# Mutational analysis of a nanobody designed against archease

The target is the protein archease from an Acidobacteriota bacterium.

Target sequence: MPLRQEGARHPLGAGAVTKEPNTCSPSPAHPLLPKPRLVRYDERLSGGSGVAGETERQFRVLEHTADIGFEAFGGSPKEVFANAARALEDLMVPLETIEPRESATILAEGRDRESLLVNWLNELLYRFDTEGRLFREFKVTALGERPDCGGCSLEVLARGETFDPLRHPLKVQVKAITYHQILFEKTLEGWHARVYVDI

Starting nanobody (both chains are numbered sequentially): EVKLVESGGGLVQPGGSLRLSCAASGSLSLLDRVGWYRQTPGKQRDLVADILTLGHAKYGDSVKGRFTISRDNTKNTVYLQMNSLKPEDTAVYYCYGNDDNLIYYWGQGTQVTVSS

Folding the sequences together gives this model.
Amino acid sequence: MPLRQEGARHPLGAGAVTKEPNTCSPSPAHPLLPKPRLVRYDERLSGGSGVAGETERQFRVLEHTADIGFEAFGGSPKEVFANAARALEDLMVPLETIEPRESATILAEGRDRESLLVNWLNELLYRFDTEGRLFREFKVTALGERPDCGGCSLEVLARGETFDPLRHPLKVQVKAITYHQILFEKTLEGWHARVYVDI
Amino acid sequence: EVKLVESGGGLVQPGGSLRLSCAASGSLSLLDRVGWYRQTPGKQRDLVADILTLGHAKYGDSVKGRFTISRDNTKNTVYLQMNSLKPEDTAVYYCYGNDDNLIYYWGQGTQVTVSS
Repeated sequence: MPLRQEGARHPLGAGAVTKEPNTCSPSPAHPLLPKPRLVRYDERLSGGSGVAGETERQFRVLEHTADIGFEAFGGSPKEVFANAARALEDLMVPLETIEPRESATILAEGRDRESLLVNWLNELLYRFDTEGRLFREFKVTALGERPDCGGCSLEVLARGETFDPLRHPLKVQVKAITYHQILFEKTLEGWHARVYVDI
Repeated sequence: EVKLVESGGGLVQPGGSLRLSCAASGSLSLLDRVGWYRQTPGKQRDLVADILTLGHAKYGDSVKGRFTISRDNTKNTVYLQMNSLKPEDTAVYYCYGNDDNLIYYWGQGTQVTVSS
């Protein structure tokens, strides 16, 4: 079993390198992305320990009052993207109430896997918010990565229907997908993602 | 496990055309993104074109309108039609792709030379 050389760029055309790992690991959250939390109102407030003045309590940072999240799992990265989409749809309406009547091909792009995941889920949310589209079935037809931090692409054939308030009881009003604690990684059991949303 | 082999390179005059082929051992349908990079000695490799499973293609700025990428899963082959070739298109052209576990595969390269 040949060892892959991590992080190194190999000369093209060398017969010794027929495959290489992607060297563009997940990066910190993009500064232009939404920063949910402290401005969101919630009937019940909860938060973490205060940073300053805990012994003389001048303030307390409240977290998790507006945060809902999910984890998605799969034996491949493609399955994780599909299952994350199912989780988002199920947050909005019960997934089983969505009939797979009409098809759409959805494309998403990202700098890395985490930004791709956020952009993918935001595209689904955008279609719900603007067109009333709900999706039940997801077949990821392509997950492409370019070498040298050239970006990631997702191509999905999705099937669903238009929202009907008589058939689709709303559960959670999702306002945005966040980078808060975003995660996309390979584990011993497969692949795993974690996503938090604004409500 | 997947092996990519380029062919169709050669010497051509400015304004000419070439068609590159990239044959995949095993099934091309196992590769989600396939395409072409090129490299001139001493320079970074550049995206020429790549294409996703359902035919969404992207082109490098310098080749848009002149090059066309296609994939034929029944022949396990990716094609690059290069028209209106210029001397600056001279490079080694490499086929590449990734599988659904994000492993990259590269071909050995084929030389394209555009000169009088």

All structures and binding effects here are model predictions, and experiments might show otherwise.

## L28I and I103T

The binder's Leu28, in CDR1, has no steady target contact, while Ile103, in CDR3, rests against the target's Lys19. Grafting both mutations onto the starting nanobody improves its predicted grip. Neither new residue touches the target consistently, so the contacts do not explain the gain. This mutant becomes the working design.

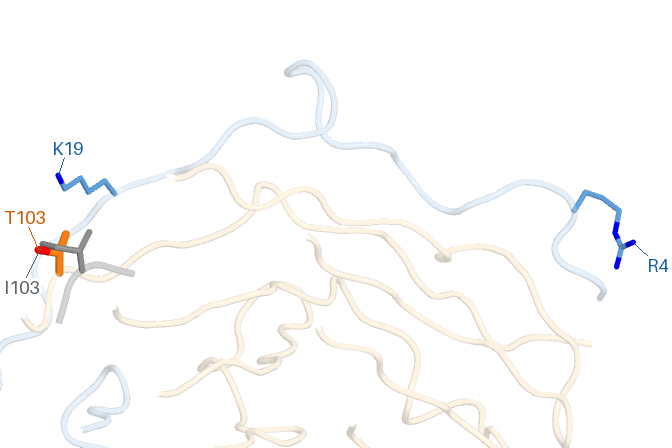
I103T near the target's Arg4 and Lys19, with the old side chain gray, the new one orange and target residues blue. Here and below, any dashes link polar atoms that lie close in one sampled model; only those that persist from model to model count as bonds in the text.

## K58Y

Lys58, in the binder's CDR2, lies near the like charge of the target's Arg146. Carrying K58Y, the binder forms a predicted interaction that roughly matches that of the working design. The pose shifts, and tyrosine packs against and hydrogen-bonds to the target's Glu109. These apparently favorable changes bring no clear gain, and Lys58 stays.

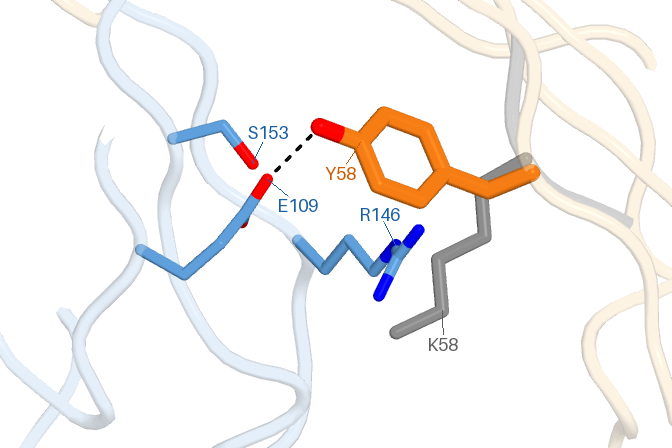
K58Y with the target's Glu109, Arg146 and Ser153.

## L54Y

The binder's Leu54, in CDR2, lies against the target's Thr141 and Glu155, hydrogen-bonding to the latter through its backbone. Mutant L54Y behaves as a compromised binder in the model. Tyrosine keeps only the Thr141 contact, and the binder's neighboring Thr53 loses a backbone partner. The ring is probably too bulky here, and Leu54 remains.

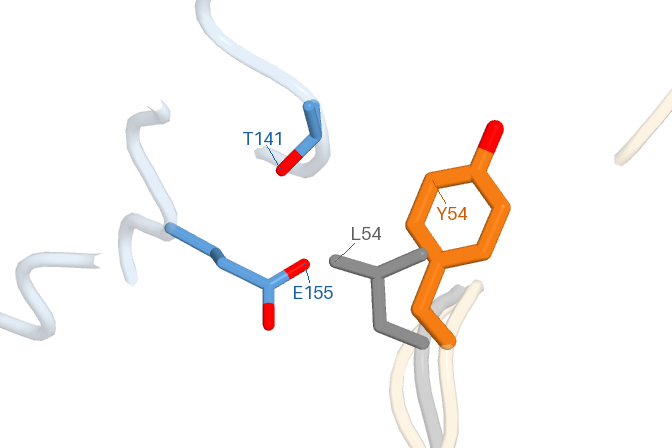
L54Y with the target's Thr141 and Glu155, the old binder laid onto the new pose.

## L54T

L54T replaces the same leucine with a smaller, polar residue. Predicted affinity stays about as it is. Although the pose shifts, threonine touches both of leucine's target partners and hydrogen-bonds to Glu155, suggesting that compactness matters more here than hydrophobicity. The mutation is not adopted.

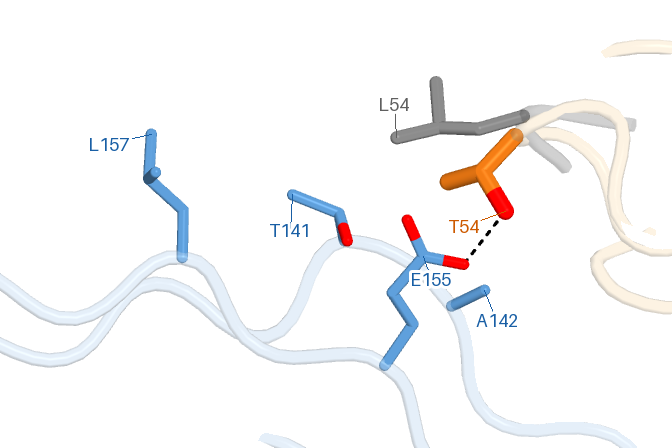
L54T with the target's Thr141, Ala142, Glu155 and Leu157.

## D50M and L102D

The binder's Asp50, in CDR2, forms a salt bridge with the target's Arg146, while Leu102, in CDR3, contacts the target's Pro77 and Leu143. Introducing D50M and L102D decreases predicted affinity. Met50 only grazes the target's Ser153, and Asp102 trades hydrophobic packing for a salt bridge with the target's Arg113. That new pairing apparently cannot repay the losses, and both mutations are dropped.

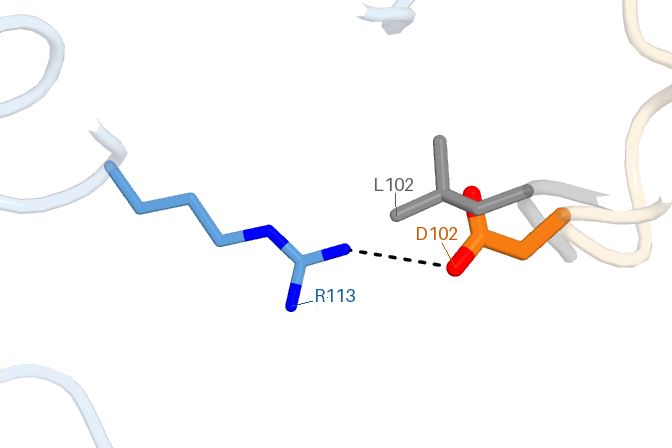
L102D with the target's Arg113, the old binder laid onto the new pose.

## D50N and K58I

This mutant neutralizes the binder's Asp50 and Lys58, both near the target's Arg146. Grafting the pair onto the working design greatly loosens its modelled grip. Asn50 scarcely reaches Arg146, and Ile58 only brushes the target's Glu109. The lost salt bridge is a likely cause, although Asp50 is never mutated alone. Neither mutation is kept.

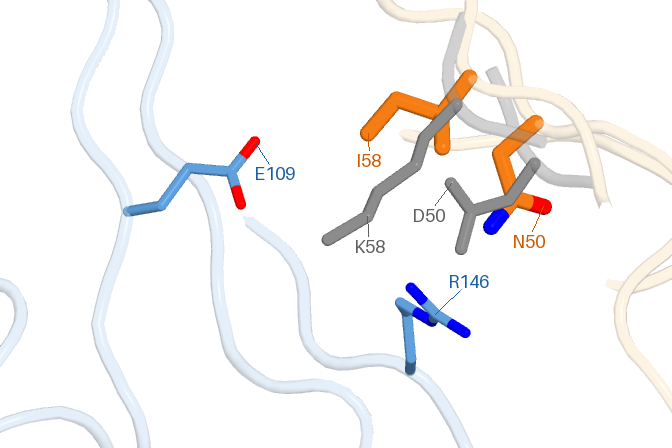
K58I and D50N with the target's Glu109 and Arg146.

## L52N and Y104F

The binder's Leu52, in CDR2, covers the target's Ala142, Ser153 and Glu155, while Tyr104, in CDR3, touches the target's Glu145 and hydrogen-bonds to its backbone. Carrying L52N and Y104F, the binder is predicted to interact more weakly. Asn52 retains only Ala142, whereas Phe104 gives up the hydrogen bond but lies along the target's Glu145, Arg146 and Pro147. Reduced packing at position 52 may be responsible, and the pair is discarded.

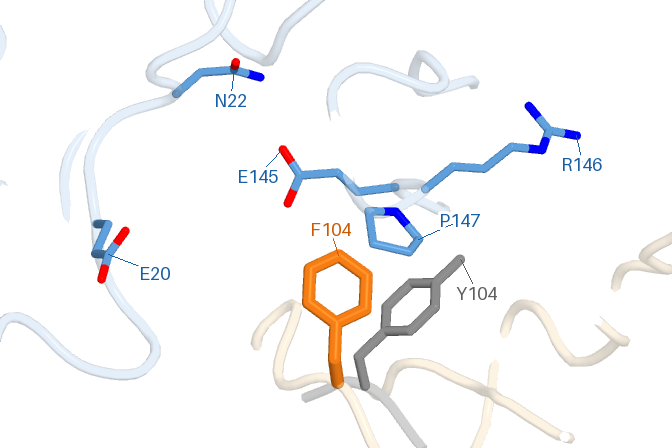
Y104F with the target's Glu20, Asn22, Glu145, Arg146 and Pro147.

## Y104I

Here the binder's Tyr104, with its hold on the target's Glu145, is replaced alone. Mutant Y104I behaves as an improved binder in the model. Isoleucine packs against the target's Pro147, and in the shifted pose the binder's Asp100 forms a salt bridge with the target's Lys78. A compact aliphatic side chain plausibly suits the nonpolar proline ring and lets CDR3 settle better. Y104I joins the working design.

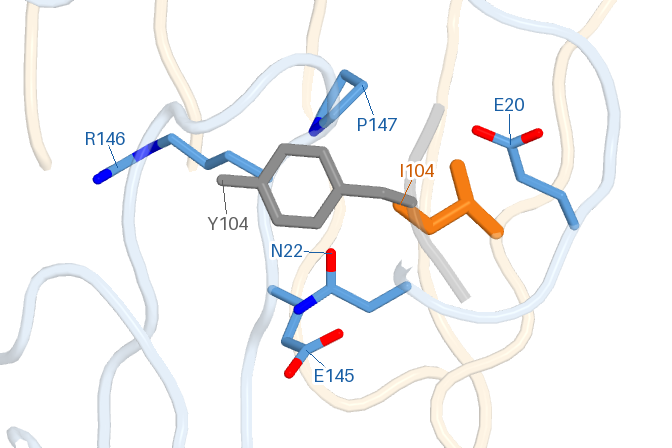
Y104I with the target's Glu20, Asn22, Glu145, Arg146 and Pro147.

## D100N and Y105R

In the binder's CDR3, Asp100 pairs with the target's Lys78, and Tyr105 leans on the target's Lys19. Together, D100N and Y105R weaken predicted affinity. Asn100 makes only glancing contact with the target's Pro77 and Lys78, and Arg105 finds no steady partner. Either the lost charge pairing or the lost aromatic packing could account for this, and neither mutation is retained.

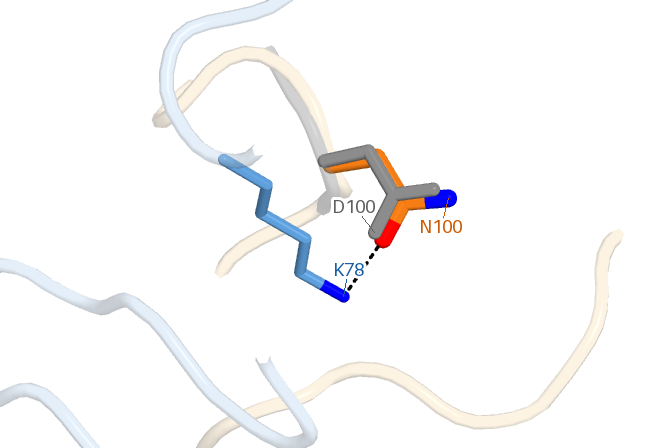
D100N with the target's Lys78.

## H56F and N98G

The binder's His56, in CDR2, touches the target's Leu107 and hydrogen-bonds to its Glu155. Asn98, in CDR3, lies over the target's Gly144 and hydrogen-bonds to the backbone of Leu143 and Glu145. Introducing H56F and N98G lowers computed affinity. Phe56 keeps its packing and adds the target's Thr105, but cannot hydrogen-bond, while Gly98 loses steady contact. The missing hydrogen bonds probably outweigh the added packing, and the working design stands.

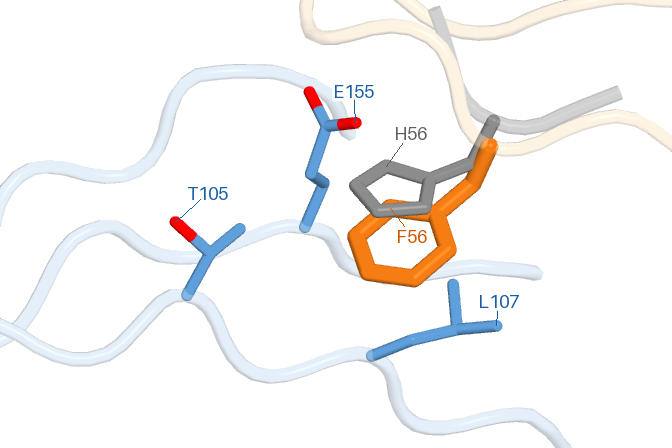
H56F with the target's Thr105, Leu107 and Glu155.

## L52M and L102V

The binder's Leu52 sits on the target's Ala142, Ser153 and Glu155, and Leu102 now nestles among its Pro77, Arg113, Leu143 and Glu145. Grafting on L52M and L102V sharply loosens the predicted grip. Met52 exchanges Ser153 for the target's Leu107, while Val102 only skims the surface. Valine may be too short to fill leucine's place, though methionine could share the blame. Both leucines stay.

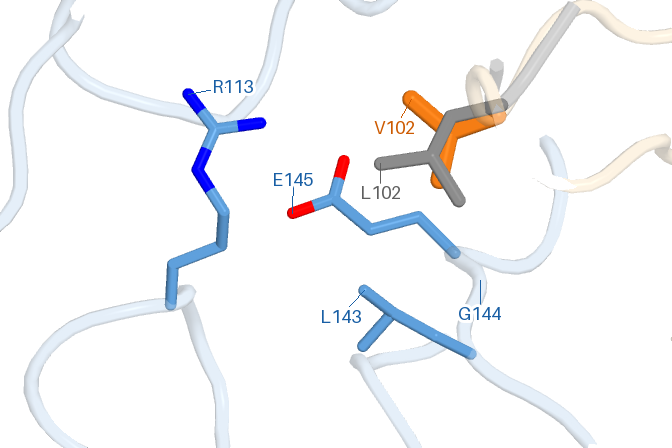
L102V with the target's Arg113, Leu143, Gly144 and Glu145, the old binder laid onto the new pose.

## D32N

Asp32, in the binder's CDR1, forms a salt bridge with the target's Lys78, packs against its Ala142 and Leu143, and hydrogen-bonds to the Leu143 backbone. Carrying D32N, the binder forms a far weaker predicted interaction. The pose shifts, yet asparagine keeps these partners, with a neutral hydrogen bond replacing the salt bridge. Since the two side chains are nearly identical in shape, the charge appears decisive. Asp32 is retained.

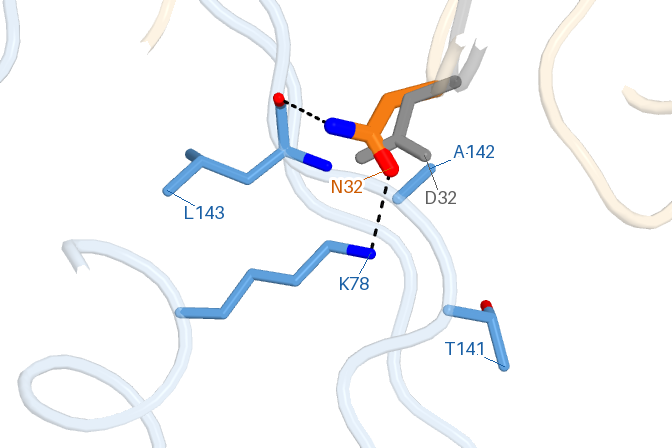
D32N with the target's Lys78, Thr141, Ala142 and Leu143, the old binder laid onto the new pose.

## K58S and I104Y

The binder's Lys58 now just brushes the target's Arg146, and Ile104 rests on its Pro147. The mutant with K58S and I104Y behaves as a poorer binder in the model. Ser58 hydrogen-bonds to Arg146, while the restored tyrosine bonds to the target's Glu20, Asn22 and Arg146. These added contacts do not explain the decline, but it agrees with the earlier preference for isoleucine. The pair is set aside.

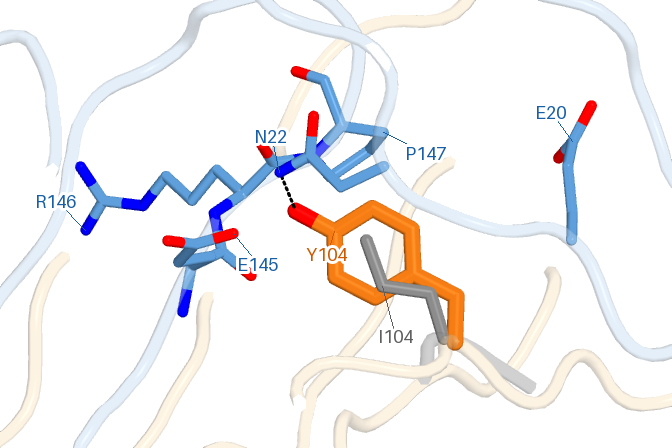
I104Y with the target's Glu20, Asn22, Glu145, Arg146 and Pro147, the old binder laid onto the new pose.

## R33K and N98L

The binder's Arg33, in CDR1, hydrogen-bonds to the target's Ser153 and packs against its Gly144 and like-charged Arg146, while Asn98 holds the target's backbone on either side of Gly144. R33K with N98L severely weakens predicted affinity. No reliable pose emerges, so the new contacts are unknown. Leucine cannot make asparagine's side-chain hydrogen bonds, which is one possible cause. Both mutations are rejected.

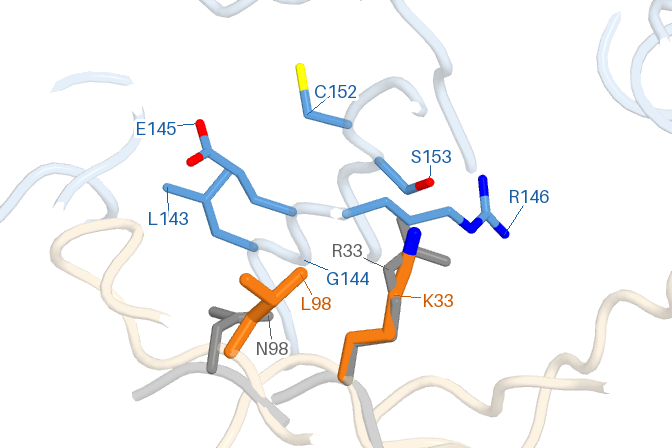
R33K and N98L with the target's Leu143 to Arg146, Cys152 and Ser153, the mutant laid onto the earlier design's pose.

## R33L and K58W

This mutant replaces the binder's Arg33 and Lys58, both positive and both near the target's Arg146. Introducing R33L and K58W increases predicted affinity. Leu33 keeps the contact with the target's Gly144, while Trp58 spreads over its Leu107, Glu109 and Ser153 and hydrogen-bonds to Glu109. Reduced repulsion and broader packing may both contribute, but neither mutation is tested alone. Both are carried forward.

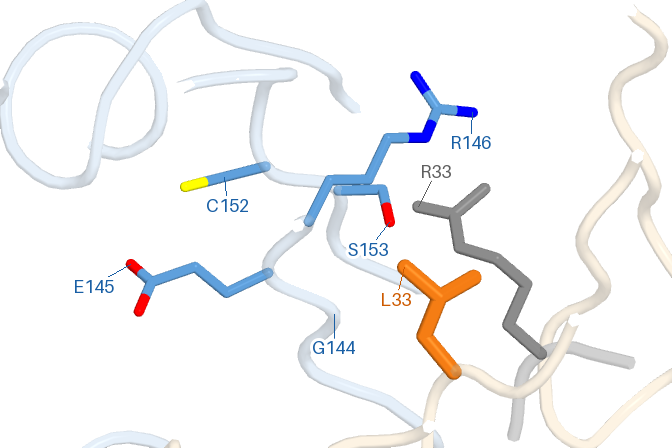
R33L with the target's Gly144, Glu145, Arg146, Cys152 and Ser153.

## What the predictions favor

The best design combines L28I, R33L, K58W, I103T and Y104I. It has a confidently modelled interface and is predicted to bind far better than the starting nanobody.

Final sequence: EVKLVESGGGLVQPGGSLRLSCAASGSISLLDLVGWYRQTPGKQRDLVADILTLGHAWYGDSVKGRFTISRDNTKNTVYLQMNSLKPEDTAVYYCYGNDDNLTIYWGQGTQVTVSS

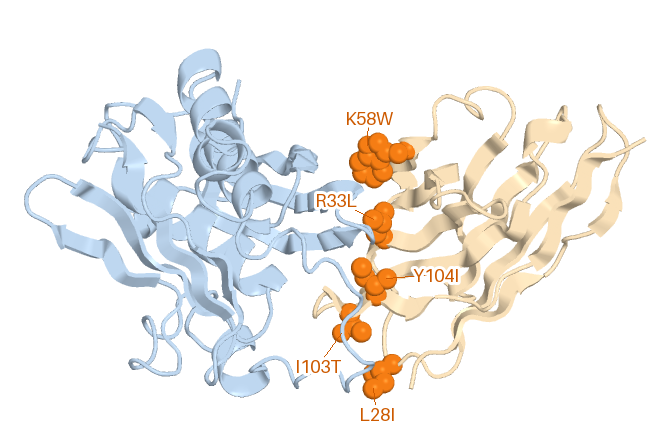
The final complex, with the target pale blue, the binder pale orange and side chains that differ from the start as orange spheres.

The predictions favor a binder that lies along the target's strand from Thr141 to Arg146 and meets nearby positive charges with acids. The clearest case is the binder's Asp32 opposite the target's helical Lys78. Mutants with paired changes also support Asp100 beside that lysine and Asp50 against the target's Arg146, as well as Asn98 for hydrogen bonds to the strand's backbone.

Packing is best served by leucines at binder positions 52 and 102, a compact leucine or threonine at 54, and isoleucine at 104 against the target's Pro147. Leu33 and Trp58 are favored as a pair, although removing the charge at 58 with tyrosine alone brings no clear gain.

The predictions argue against neutralizing the three aspartates, placing tyrosine at 54 or 104, shortening Leu102, or removing the amide of Asn98. An added hydrogen bond or salt bridge is not in itself a sign of better predicted binding.